Reshaping a nanobody against a bacterial Ig-like protein

The target was a bacterial Ig-like domain-containing protein from Lacticaseibacillus paracasei.

Target sequence: MSATDADGTGIDFKSVNVSGSVDPTKPGDYEVTYSYTDASGNQVSAKATITVVSSKANINGHDSTIDQGDSWTPQNNFDGGTDAEGNVIDFREIAVEGTVDSNVPGKYKVTYSYTDQEGNVFQKTVTITVLAKHSNPTNPTNPTNPTNPTNPTNPTNPTNPT

Starting nanobody, numbered sequentially along the chain: QVQLQESGGGLVQAGGSLRLSCAASGSISSDDLMGWYRQAPGKEREFVATILPLGSPVYADSVKGRFTISRDNAKNTVYLQMNSLKPEDTAVYYCAVKGVIEGSNTYGPKYWGQGTQVTVSS

Computed backbone of the complex, before any changes:
């Protein structure tokens, strides 16, 4: 097969030699060497690694919103995953990076990672939003005048019931 | 362009320890992972350990509890502390930079070091 060289740089499919082979049906890392001979007759080469990944390997997760003070655990946002063989991945095999402080409003990122036996890392990052509570707690006012300051339910500090 | 410089290999008696280092020069993407692989004569290259982006380590089953990977981000350097070495750990150890996979990806370039020999005598 021939191709027209439109810019004169000599990009021709036959001018680049590739050594090494890749089987697209078998996951793994493949090393290939590209080489060509330049216009001065020098052979130029480079190596690359091509990674073939199974389409069955994946992990899933979802974003969520919680109220300030709600409980949260790392499993809350994880939706499971399957390895390259289609087997369900146990959550104990999942590395979890990131934390959620549910007492501090804000957005938190958490990343779930599965690493297969060949060192391929599959990740899913989710966002957990902690919503602020409205911060005007009603102080109960007793319509029958409060008694003297030895209030049994408060420490000596007049706490807004917070 | 990334160049990987490995050090720390050698000959050690079974039960001994070695510490490998791999310094990277050049820019490494925040999506790329540094890690360790090994290849014994006549065998396929196998995964040993890597560090996830936020610092969590991951190990192959054959080395868990004996090897520890760590990272010094200021130096773009990863270390592999190898304890309780066995003759089966004899291999050329390679430092590598590998991308993280989100969704299916059938290939991607990697950078490899030249390797450092580890030999564990019985």

All structures and binding changes described here were predicted by a computational model, not observed in an experiment.

Round 1 tried S56R+Y107R on the starting design, the first reference, and computed binding went down. The binder's Ser56, in CDR2, had hydrogen bonded to target Glu97 through both backbone and side chain, while its Tyr107, in CDR3, lay against target Ile50. Arginine might seem a natural partner for glutamate, but it is much longer than serine. The model could not place this variant reliably, so the role of each change was unclear.

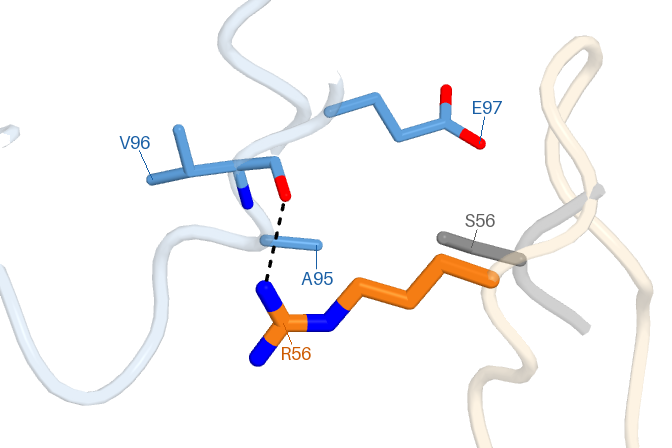
S56R near target Ala95, Val96 and Glu97, with the old side chain in gray, the new one in orange and target residues in blue. Only one of the repeated predictions is pictured each time, with dashes for its possible hydrogen bonds; some don't hold up in repeat predictions, and the text doesn't count them.

Round 2, G55D+V58L+T106I+Y107F, was predicted to weaken binding greatly and also gave no dependable pose. In CDR2, Gly55 had made a backbone hydrogen bond to target Glu97, and Val58 had rested on target Thr115. In CDR3, Thr106 had only grazed the target and Tyr107 had touched its Ile50. An aspartate beside Glu97 could bring charge repulsion, though any of the changes might have contributed.

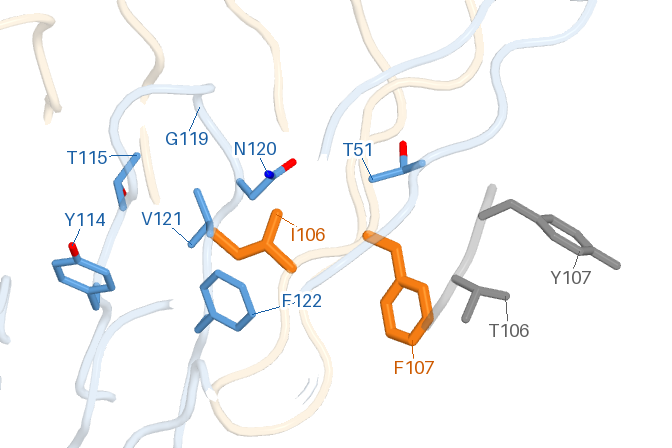
T106I and Y107F laid onto the reference pose, with target residues including Thr51, Asn120, Val121 and Phe122.

In round 3, S56N alone decreased predicted affinity. The binder's new asparagine still touched target Glu97 and hydrogen bonded to it, but the backbone hydrogen bond from position 56 disappeared. Serine's small size probably allowed its hydroxyl and backbone to reach the glutamate together.

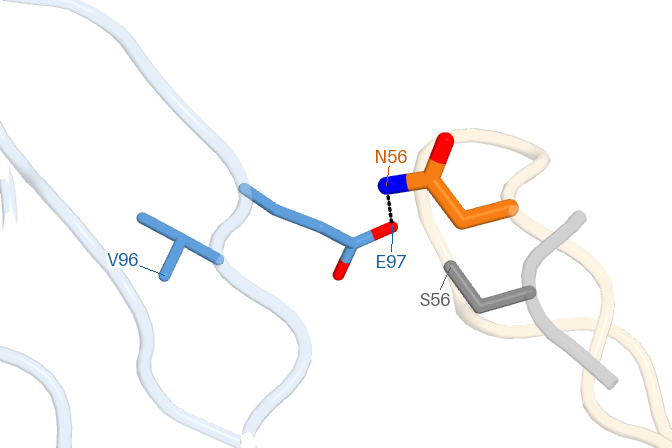
S56N beside target Val96 and Glu97.

Round 4 brought L33V+L52T, which was expected to reduce affinity sharply. Leu33 in CDR1 and Leu52 in CDR2 had both leaned on target Val121, with Leu52 also reaching Glu97 and Ser113. No trustworthy pose emerged, but shortening both leucines may have left that hydrophobic valine poorly covered.

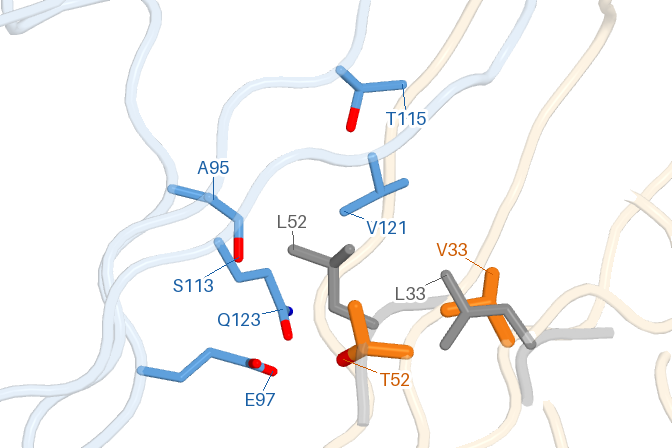
L52T and L33V laid onto the reference pose, near target Glu97, Ser113 and Val121.

Round 5 tested N105E, which was predicted to be harmless but no real improvement, so it was not kept. Asn105 in CDR3 had only brushed target Val52 and Val53. The pose shifted and the glutamate found no stable partner, suggesting that little depended on this side chain here.

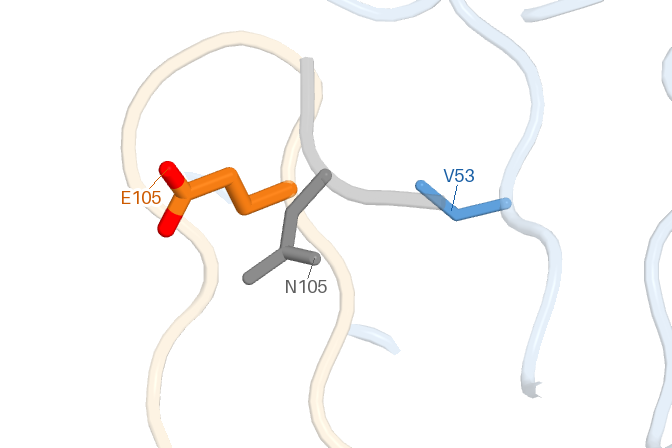
N105E near target Val53.

With L52Y+L54V+I101Y+E102I in round 6, computed binding fell steeply. The binder's Leu52 and Leu54 had both contacted target Glu97. In CDR3, Ile101 had sat against target Asn120 and Phe122 and paired its backbone with Val121, while Glu102 was peripheral. Bulky tyrosines may have crowded these sites, but the variant's placement was too uncertain to tell.

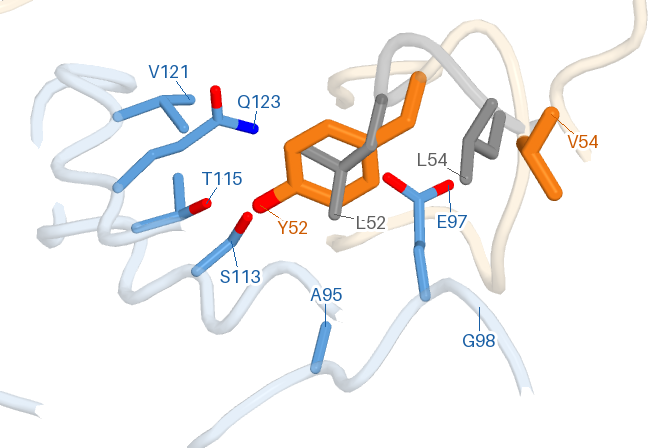
L52Y and L54V laid onto the reference pose, near target Glu97, Gly98, Ser113 and Val121.

Round 7 made the CDR2 change P53S, and predicted affinity increased. Like the proline, the serine made only glancing contact with target Glu97 and Gln123. The pose shifted and the binder's Leu52 lost touch with target Ser113, so these contacts did not explain the gain. Proline restricts the backbone and lacks an amide hydrogen, and removing it may have let the loop settle more comfortably. This design became the reference.

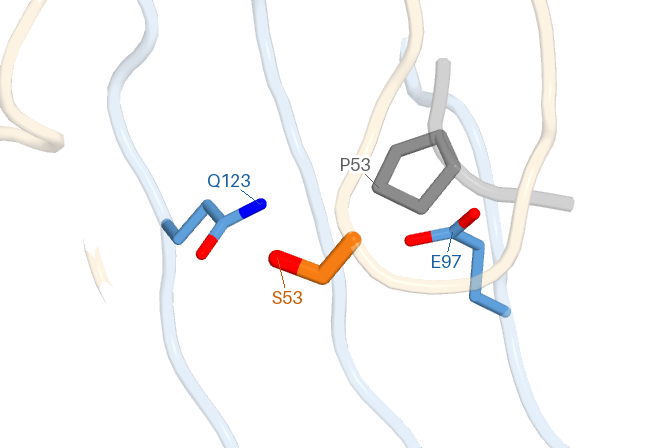
P53S with target Glu97 and Gln123.

In round 8, V58K+I101Y was predicted to be very harmful. The binder's Val58 had rested on target Thr115, and its Ile101 had been touching Phe122 and making backbone hydrogen bonds with Val121 and Gln123. The model found no convincing pose. A long, charged lysine or a broad aromatic ring could each be a poor substitute for a compact branched side chain.

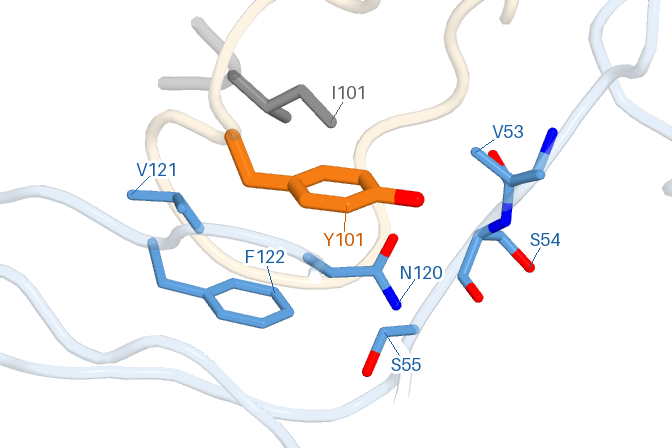
I101Y among target residues including Val53, Asn120, Val121 and Phe122.

Round 9 combined L54I+V97L+E102W+G108L, and computed binding went down a long way. The binder's Leu97 and Trp102 made no lasting target contact. In a shifted pose, CDR3 did gain contacts: Leu108 reached target Val53 and Asn120, and the backbones of Asn105 and Tyr107 paired with target Gln123 and Val121. However, Ile54, Gly55 and Ser56 no longer hydrogen bonded to target Glu97. That loss in CDR2 plausibly outweighed the gains.

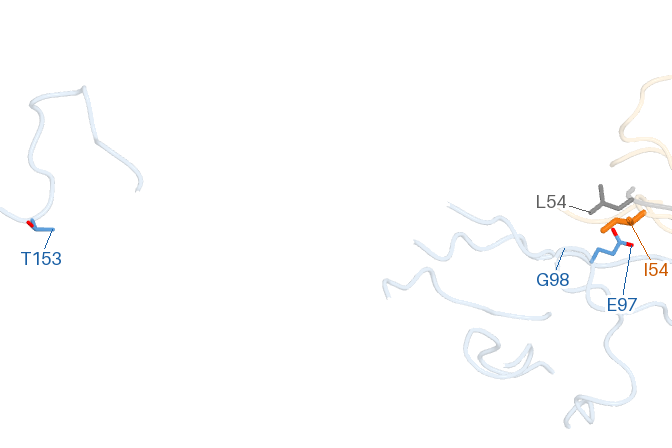
L54I with target Glu97, Gly98 and Thr153.

Round 10, T50D+S104T, was expected to reduce affinity severely and left the pose unresolved. Thr50 in CDR2 had been just within reach of target Val121, and Ser104 in CDR3 had lain against target Ser55. Burying an aspartate near a valine would be costly, although the extra methyl group at 104 could also have mattered.

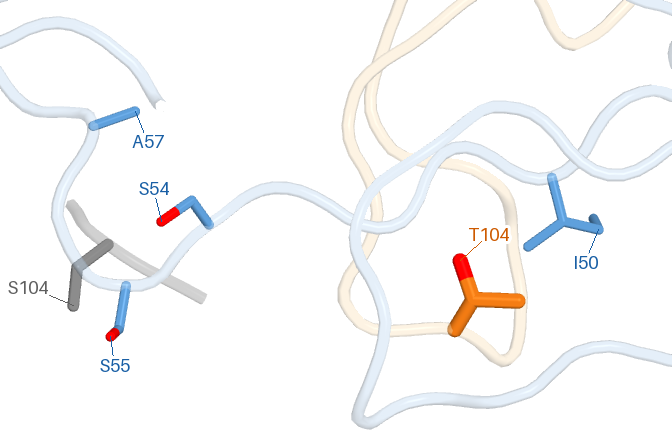
S104T laid onto the reference pose, near target Ile50, Ser54, Ser55 and Ala57.

For L52F+S104D in round 11, predicted affinity dropped heavily. The binder's Leu52 had contacted target Glu97 and Val121, and its Ser104 had touched target Ser55. The changes added bulk at one site and negative charge at the other, but without a reliable pose neither could be singled out.

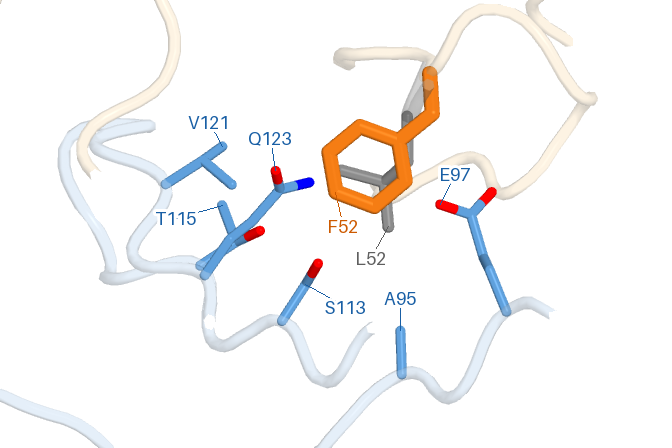
L52F laid onto the reference pose, near target Ala95, Glu97, Ser113 and Val121.

Round 12 tried L52F+I101V+G103S+G108R and was predicted to weaken binding. The binder's Phe52 fitted into a shifted pose, adding target Ala95 and Ser113 to its neighbors. Arg108 hydrogen bonded to target Ser54 and touched Asn120, and the backbones of Asn105 and Tyr107 paired with the target as in round 9. Meanwhile, Val101 lost the contacts isoleucine had made, and Ser103 had no stable partner. The new contacts apparently did not make up for what was lost.

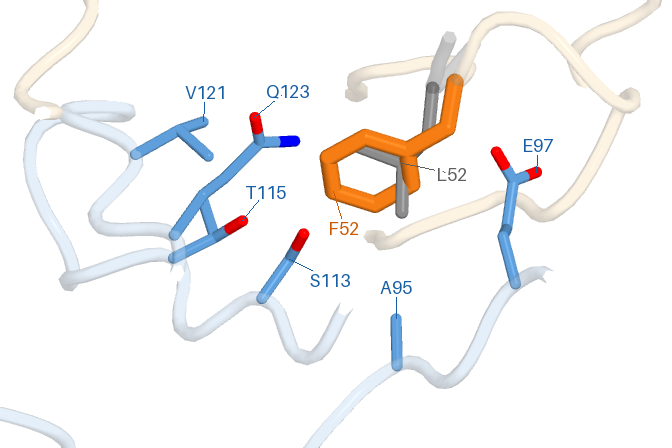
L52F with target Ala95, Glu97, Ser113, Thr115, Val121 and Gln123.

Round 13 introduced S53T+T106I, and computed binding went up. Where the binder's Ser53 had only skimmed the surface, Thr53 made a backbone hydrogen bond to target Glu97 and a side-chain one to Gln123. Ile106 found a nonpolar partner in target Pro24, and the shifted pose returned Leu52 to target Ser113. Either change could have driven the gain, and both were carried into the new reference. T106I had also appeared in round 2, a reminder that a group's result says little about each member.

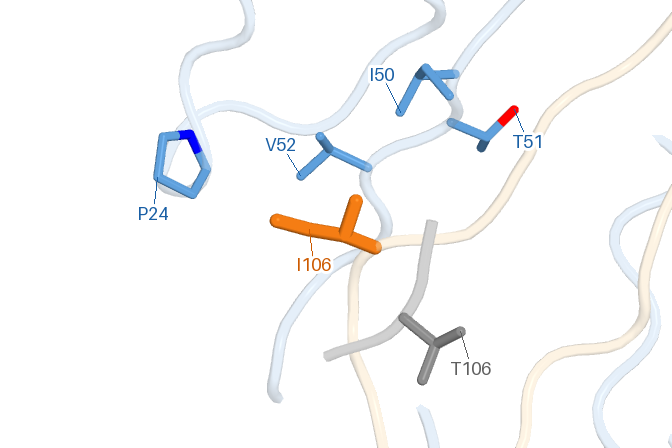
T106I with the previous binder laid onto the new pose, near target Pro24, Ile50, Thr51 and Val52.

In round 14, I101V+N105E was predicted to be harmful. The binder's Val101 stayed against target Phe122, kept its backbone pairing with Val121 and gained Asn120, but lost Val53 and the pairing with Gln123. Glu105 gave up the backbone bond that asparagine had made to target Val53. As the pose moved, the binder's Lys98 and Ile106 came against target Asn120, but Lys98 lost its hydrogen bond to the backbone of Gly119. The lost hydrogen bonds were a likely cost.

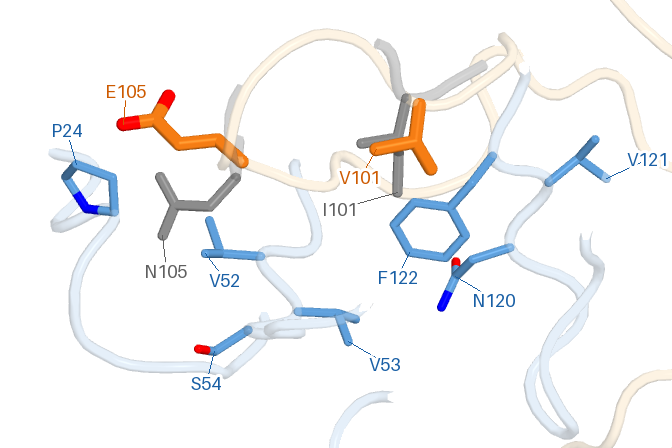
I101V and N105E with target residues including Val53, Asn120, Val121 and Phe122.

Round 15, T53K+N105E+G108I+P109A, was expected to enhance affinity. The binder's Lys53 kept the backbone bond to target Glu97 but not the hydrogen bond to Gln123. In a shifted pose, Glu105 lay against target Gln123, paired backbones with it and hydrogen bonded to the backbone of Lys124. Ile108 covered target Val53 and Asn120, which glycine had not reached, while Ala109 dropped the proline's contact with target Ala48.

All four changes entered the reference, and none could be credited alone. The CDR3 arrangement resembled that of round 9, but here CDR2 kept its hold on target Glu97, which may explain the difference. Glu105 had found no partner in rounds 5 and 14, so its role seemed to depend on the surrounding loop.

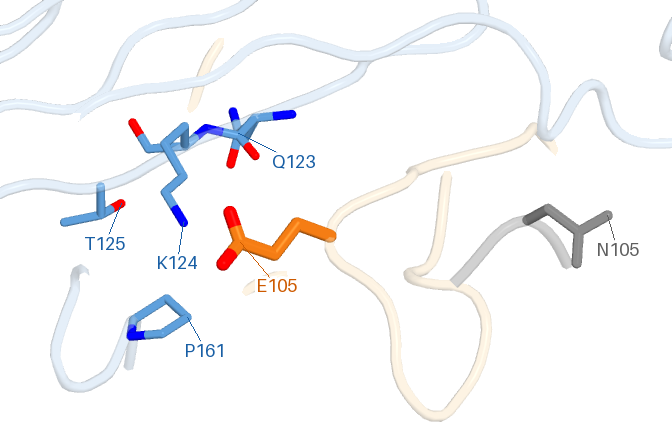
N105E with the previous binder laid onto the new pose, near target Gln123, Lys124, Thr125 and Pro161.

Round 16 tested L52M, and predicted affinity decreased. The binder's methionine kept leucine's contacts with target Glu97 and Ser113 and also reached Val121, so the contacts did not account for the decline. The more flexible side chain may simply have fitted less snugly.

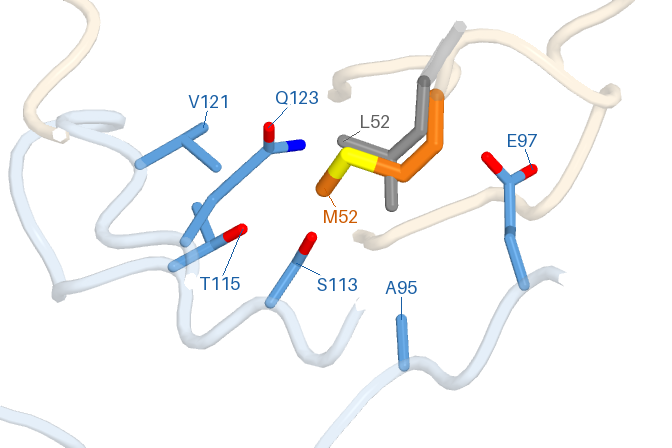
L52M with target residues including Glu97, Ser113 and Val121.

In round 17, G55H+I108T was predicted to weaken binding substantially, and the model could not settle on a pose. The binder's Gly55 had bonded to target Glu97 through its backbone, and its Ile108 had covered target Val53 and Asn120. Histidine may have strained the CDR2 turn, while the smaller, polar threonine would offer less to a hydrophobic contact.

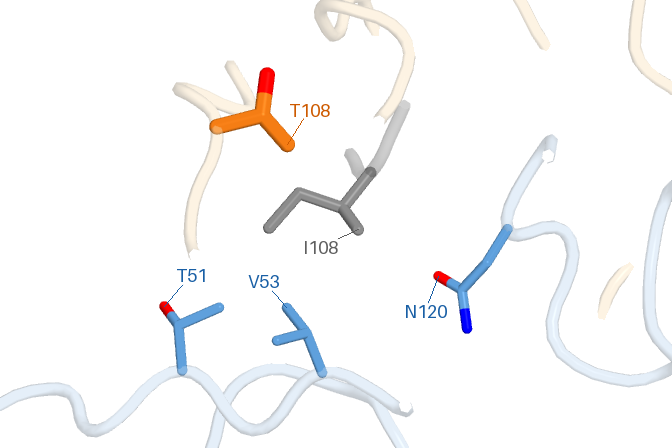
I108T laid onto the reference pose, near target Thr51, Val53 and Asn120.

With T50Y+G55N in round 18, computed binding went down sharply. The pose shifted, and the binder's Tyr50 lost the faint contacts threonine had made with target Gly119 and Val121. Asn55 kept the backbone bond to target Glu97, leaving the contacts a poor explanation for so large a drop. Glycine adopts backbone shapes that other residues find costly, which could fit all three replacements tried at 55, though none was tested alone.

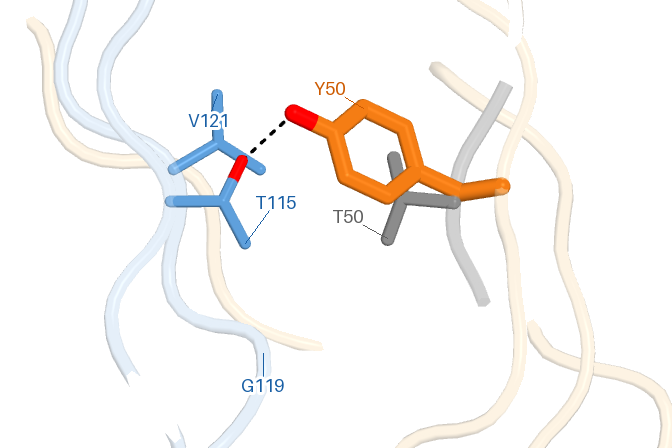
T50Y near target Thr115, Gly119 and Val121.

The best design overall was the one from round 15, which differed from the start by P53K+N105E+T106I+G108I+P109A. Its predicted binding was far stronger than the starting design's, and its interface was modelled with confidence.

Final sequence: QVQLQESGGGLVQAGGSLRLSCAASGSISSDDLMGWYRQAPGKEREFVATILKLGSPVYADSVKGRFTISRDNAKNTVYLQMNSLKPEDTAVYYCAVKGVIEGSEIYIAKYWGQGTQVTVSS

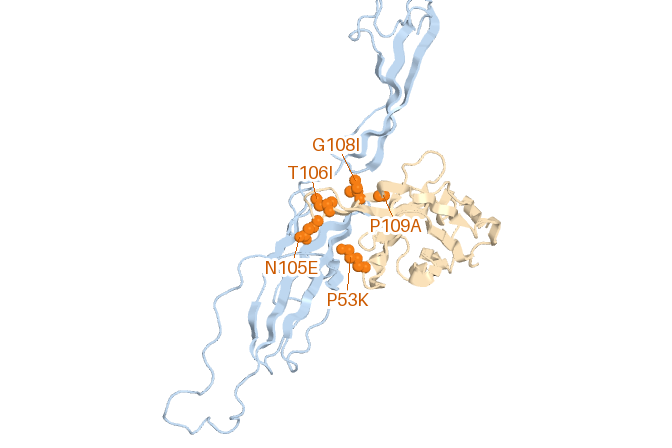
The whole final complex, with the target in pale blue, the binder in pale orange and the side chains that differ from the start as orange spheres.

Against this target, the predictions favored a CDR2 that surrounded Glu97 with backbone hydrogen bonds from binder positions 53 through 56. That went with leucine at 52 and 54, glycine at 55, a small serine at 56 and something other than proline at 53. Nearby, nonpolar side chains covered the target, with the binder's Leu33 on Val121 and its Phe47 and Val58 on Thr115. The binder's Tyr37 and Lys98 supplied hydrogen bonds to the backbone of target Glu118 and Gly119.

In CDR3, the predictions favored backbone pairing along the target strand, with binder Glu105 opposite Gln123 and Tyr107 opposite Val121. Branched hydrophobic side chains completed the fit: Ile101 and Ile108 on target Val53, and Ile106 on target Phe122. The clearest changes to avoid were asparagine at 56 and methionine at 52, each of which lowered predicted affinity alone. Replacing Thr50, Gly55, Val58 or Ile101 was disfavored too, though only in combinations, as was gaining CDR3 contacts at the expense of the hydrogen bonds to target Glu97.